Scientist: The target is the protein archease: MWCGGCRMGDRIGGGICRRKKIEGERKKRGMKNEKKRSDDAMKARFRYIEHTSDVGFEAYGDTLEELFANAALATFSFMTNVDEIDEEEEREVHLNAEDLYSLMFDWIDEMLFFFESESIVFKKFHLKIDEENFSLYGRCIGGKFYPEKHSSGIIIKAVTYNMMEIKRENGVWRARVVLDV

The starting minibinder is: MAKSYAELMDIYQNDDSVPQQEGKDELLAFKDEYGNTPRGAEEFKELMDAYVEFRDRLRAAEWAAI

Folding the sequences together gives this model.
């Protein structure tokens, strides 16, 4: 399912894109502090405005492997319509982290790195995750992204820890991740 | 104004004070400026490998500091 832009025919898969309007805003959307000037700020030379152009997803899985695969798919889905990507490239990923949060961070960071360095979008994943040691091995399958052929979504600058949450409830893993655009 | 191959290789091999994201940004700038020639593409592949080692070293150091 792709939801990098909101068009009537592109809501396949039942999701409503939660993206805010993205024109013009490409900065980290952590609030700039609105500094209070004096109580009578009659001669303010500027003020900061609030903006929230970052994007985020919530991913689910019955296993950690499924959760991480779906998180990667969500990430790529901001950038292109993953269904359009051929299955002609394969890469191995090996990650070791100190906790589950940093493992997710490093995983999404790796997905972004493949896109930025090699123009690769993955759509199938064969993952093995050692929950006790926070390690991941993955065989990731997908293809090259071509701007002249494939739908273009947004440019993601980085994964963040902002509002990150990973937990298991009622036998289902859930992860929330915010991406800086 | 991308840094040269030698400058980036030196950073990735020797300069742990450079933030990971800055190292990544410099790698991608090299690709954009030089990567469309045969020599630049070859150098980019070498720089990618060096960047990954640099990144992994920085990640390990952050965990050792807690």

All structures here are modeled, and every effect on binding is a prediction drawn from them, not a measurement.

What does E62→R, in the binder's third helix, do?

Colleague: It is predicted to boost binding greatly. E62 has no stable contact, whereas arginine lies against the target's E98 and forms salt bridges with E98 and D106. Replacing a negative charge with a positive one probably turns repulsion into attraction. Binder R59 also gains a salt bridge to target E110, while binder M48 loses its packing against target S117 and E118. This variant becomes the parent sequence.

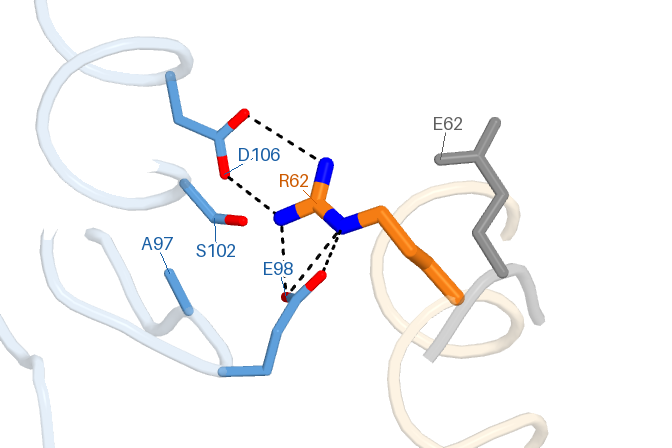
E62→R near target A97, E98, S102 and D106, with the old side chain gray, the new one orange and target residues blue. Only one of the repeated predictions is pictured each time, with dashes for its possible hydrogen bonds; a bond that most other predictions lack is treated as absent in the text.

Scientist: What about K31→R, in the second helix?

Colleague: Predicted binding is reduced. Lysine hydrogen-bonds to the target backbone at E116 and S117, and arginine keeps only the E116 bond. Its broader tip may fit less well, despite added packing of binder K24 against target E116 and binder M48 against target S117. K31 stays.

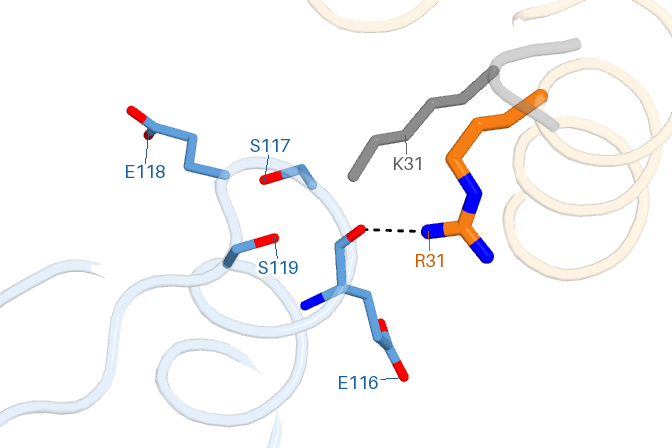
K31→R beside target E116, S117, E118 and S119.

Scientist: How does F44→M, in the third helix, fare?

Colleague: The predicted effect is negative. The phenylalanine ring rests against target S117, while the more flexible methionine finds no lasting partner. Binder K31 and M48 now pack against S117, but K31 loses its backbone hydrogen bond there and M48 loses contact with target F113. The ring may help organize this patch, and it is retained.

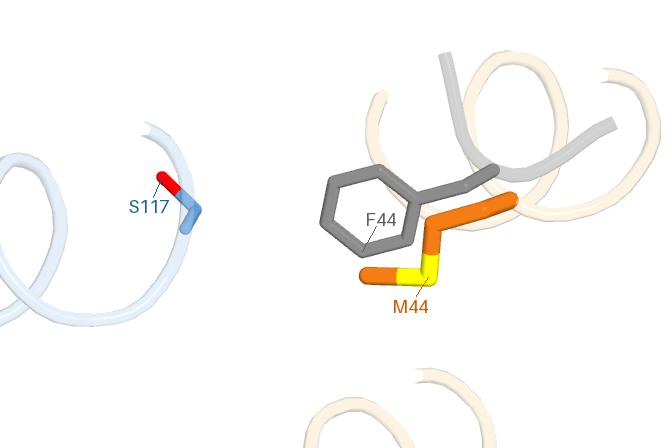
F44→M beside target S117.

Scientist: And K31→Q?

Colleague: That variant is predicted to bind more weakly. Lysine's backbone hydrogen bonds give way to glancing contacts with target R11, G14, E116 and S117, although binder K24 gains packing against E116. Shorter and uncharged, glutamine is probably a poorer partner for backbone carbonyls. The parent sequence stands.

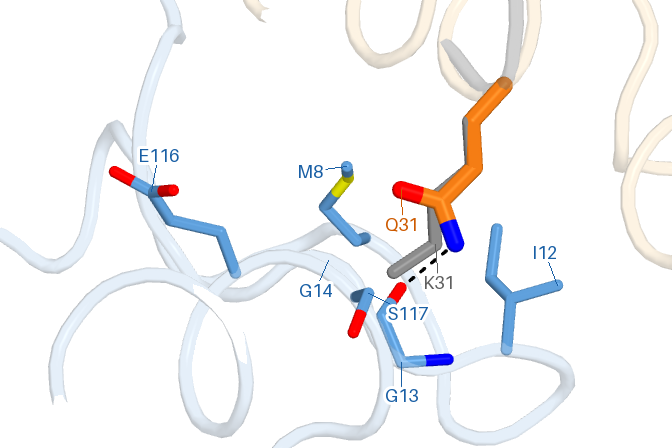
K31→Q near target G14, E116 and S117, with the old binder overlaid on the new pose.

Scientist: What happens with R62→G?

Colleague: Predicted binding is sharply reduced. Glycine only grazes target E98, and the salt bridges to E98 and D106 disappear. Glycine also tends to destabilize helices, which could add to the cost. R62 stays.

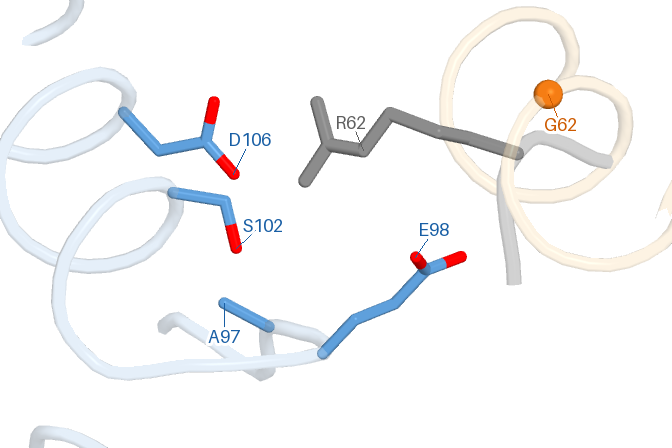
R62→G near target A97, E98, S102 and D106.

Scientist: What about R59→Q, a turn earlier on that helix?

Colleague: It is predicted to diminish binding greatly. R59 packs against target D106 and forms salt bridges with D106, D109 and E110. The glutamine variant cannot be placed reliably, so its contacts are unknown, but a neutral amide presumably cannot replace a positive charge amid those acids. R59 is kept.

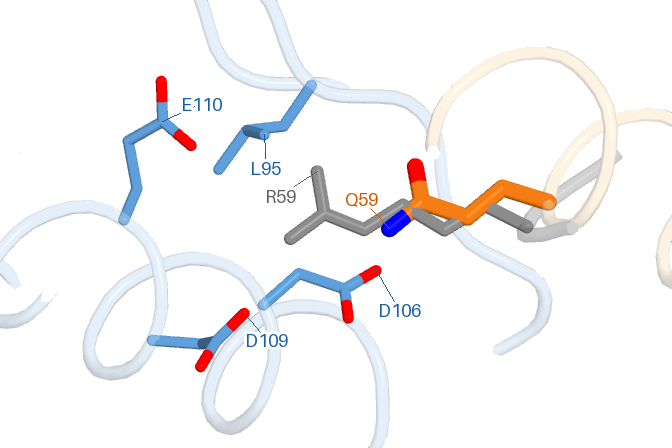
R59→Q near target L95, D106, D109 and E110.

Scientist: And R55→L, another turn back?

Colleague: The predicted effect is strongly negative. R55 forms a salt bridge with target E110, which leucine cannot do. No dependable binding arrangement emerges, perhaps because a hydrocarbon side chain leaves that carboxylate without its partner. The substitution is dropped.

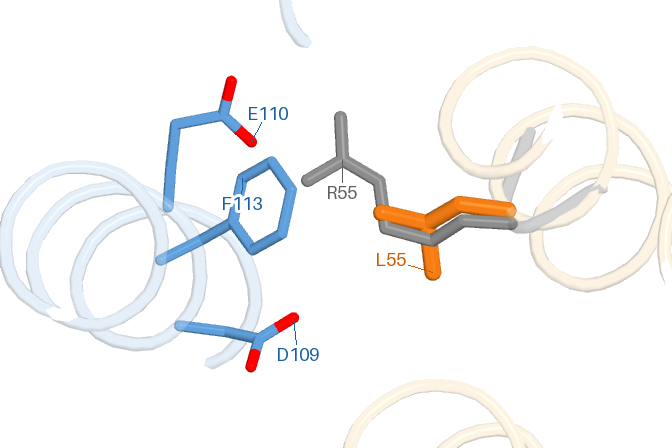
R55→L near target D109, E110 and F113, with the variant overlaid on the earlier design's pose.

Scientist: How does R62→D compare with the parent sequence?

Colleague: It is predicted to bind far more weakly. Its position on the target is uncertain, but aspartate puts a negative charge where arginine pairs with target E98 and D106, so repulsion is a likely cause. Arginine remains.

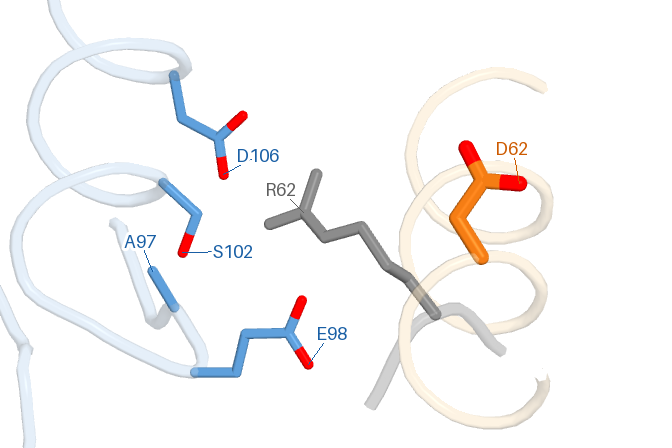
R62→D near target A97, E98, S102 and D106.

Scientist: What does L28→A do in the second helix?

Colleague: Predicted binding is greatly reduced. Leucine lies against target E116, and the alanine variant yields no trustworthy placement. Even a charged residue such as glutamate offers a carbon stretch to pack against, and alanine is probably too short to reach it. L28 stays.

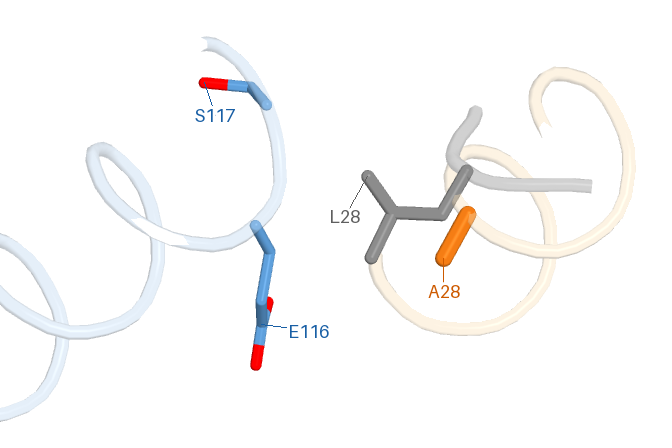
L28→A beside target E116 and S117.

Scientist: And R62→M?

Colleague: This is predicted to diminish binding severely. Methionine holds no consistent contact in place of the salt bridges to target E98 and D106, and binder R59 loses its bridge to target E110. A long side chain without the charge appears insufficient, so the parent sequence keeps R62.

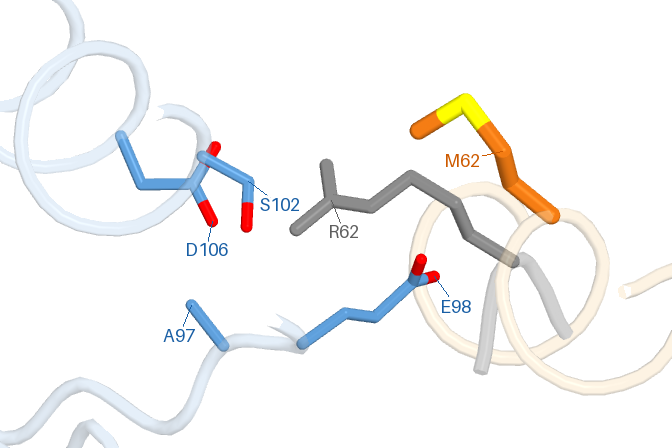
R62→M near target A97, E98, S102 and D106.

Scientist: What about W63→R, near the end of the third helix?

Colleague: This variant is predicted to bind much more tightly. Tryptophan packs along target N96, A97 and E98, hydrogen-bonding to E98 and the N96 backbone. Arginine keeps the backbone bond and the packing against N96 and A97, but loses the E98 contacts. The contacts therefore do not explain the gain, though extra positive charge near an acidic surface might. R63 joins R62 in the parent sequence.

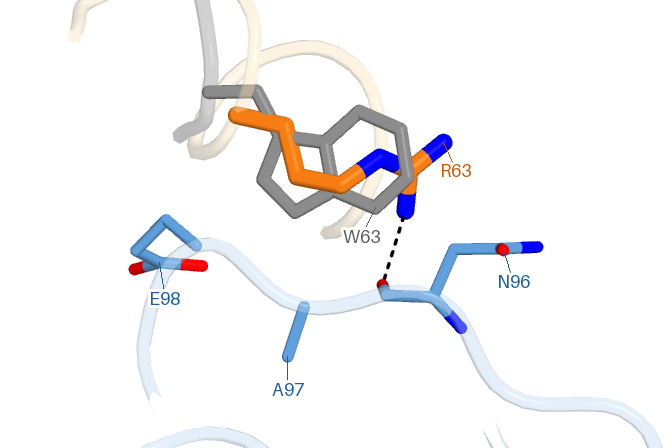
W63→R beside target N96, A97 and E98.

Scientist: On that background, what does R55→N do?

Colleague: Its predicted effect is large and negative. The salt bridge to target E110 is gone, and asparagine merely brushes target D109. With both leucine and asparagine faring poorly, this position seems to need arginine's reach, its charge or both. R55 is retained.

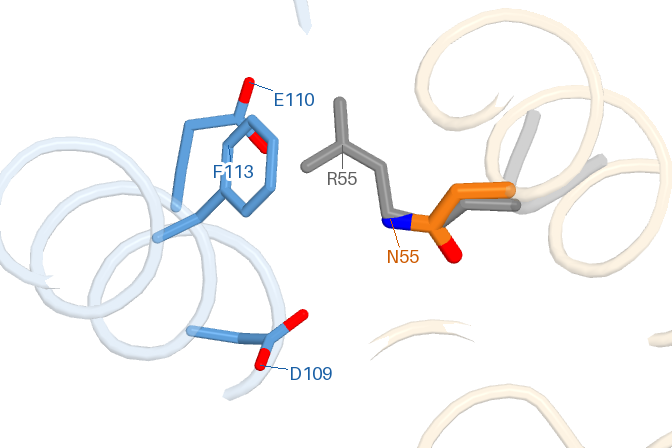
R55→N near target D109, E110 and F113.

Scientist: And R62→K?

Colleague: Predicted binding is reduced. Lysine still packs against target E98, but the salt bridges to E98 and D106 are lost. The penalty is milder than glycine, aspartate or methionine incur on the earlier parent sequence, suggesting that positive charge helps and that arginine's broad guanidinium group spans the acids better. R62 stays.

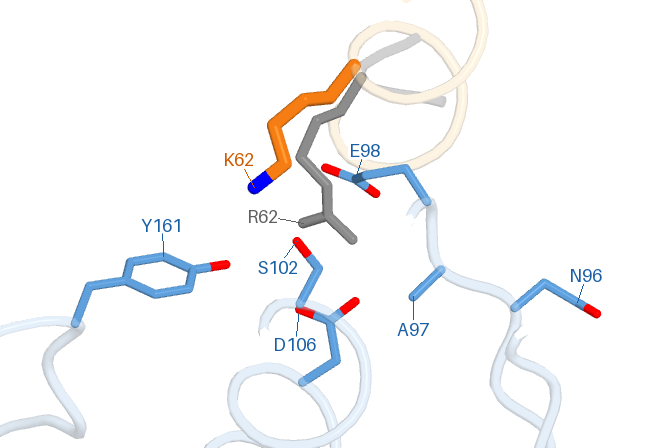
R62→K near target residues including E98, S102 and D106.

Scientist: How does M48→V, in the third helix, fare?

Colleague: Predicted binding is improved. Methionine packs against target F113 and S117, and valine against F113 alone. That lost contact does not account for the improvement; possibly a compact side chain meets the ring while giving up less flexibility. V48 enters the parent sequence.

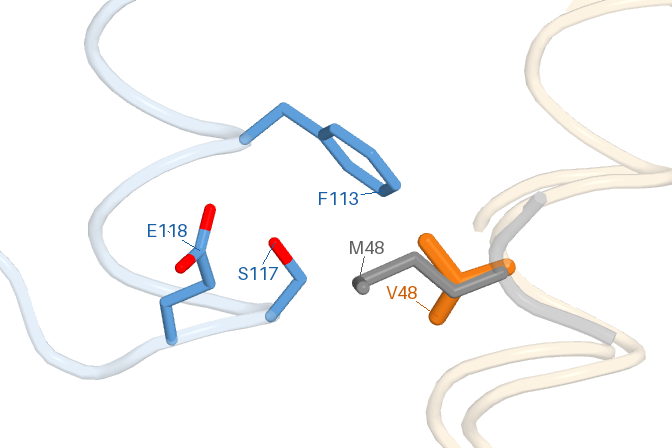
M48→V near target F113, S117 and E118.

Scientist: What about K31→I?

Colleague: It is predicted to diminish binding greatly. In the current parent sequence, lysine hydrogen-bonds to the backbone of target E116. Isoleucine's side chain cannot do so, and the binder shifts on the target, leaving I31 in only faint contact with target I16. Together with the arginine and glutamine variants, this suggests that lysine's slender chain and charged tip suit the site. K31 is kept.

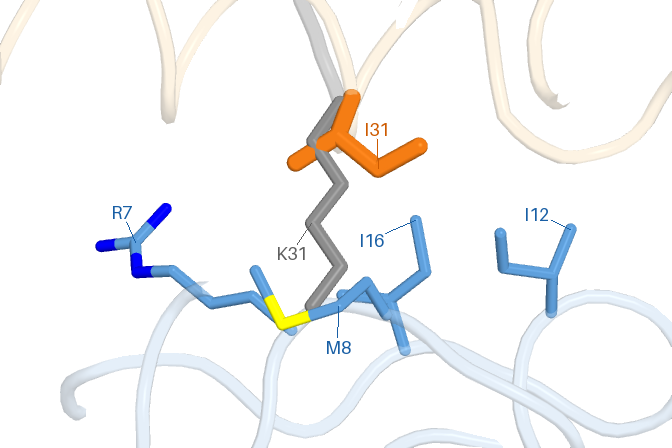
K31→I near target R7, M8, I12 and I16, with the old binder overlaid on the new pose.

Scientist: Which variant ranks highest overall?

Colleague: The one combining E62→R, W63→R and M48→V, which is predicted to bind far more tightly than the starting design. Its sequence is: MAKSYAELMDIYQNDDSVPQQEGKDELLAFKDEYGNTPRGAEEFKELVDAYVEFRDRLRAARRAAI

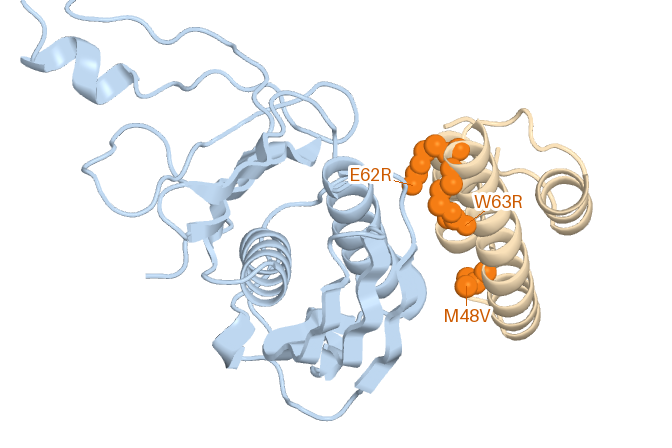
The final complex, with the target pale blue, the binder pale orange and side chains that differ from the start shown as orange spheres.

Scientist: So what does this target want from a binder?

Colleague: The predictions favor a row of arginines along the binder's third helix, facing an acidic surface. R55 pairs with target E110, R59 with target D106, D109 and E110, and R62 with target E98 and D106. Binder R63 extends the row, packing against target N96 and A97 and hydrogen-bonding to the N96 backbone.

They also favor a hydrophobic cluster, with binder L27, V48, Y51 and V52 around target F113, and valine preferred to methionine at 48. Nearby, binder L28 and F44 supply bulk against target E116 and S117, respectively. Binder K24 forms salt bridges with target D109 and E116, while binder K31 reaches the E116 backbone. The roles of K24, L27, Y51 and V52 rest on modeled contacts alone, since no variant changes them.

On these predictions, avoid acidic or neutral residues at binder position 62, losing the charge at 55 or 59, shrinking L28 and removing the ring at 44. Even substitutions that preserve charge deserve care, since lysine is favored at 31 and arginine at 62.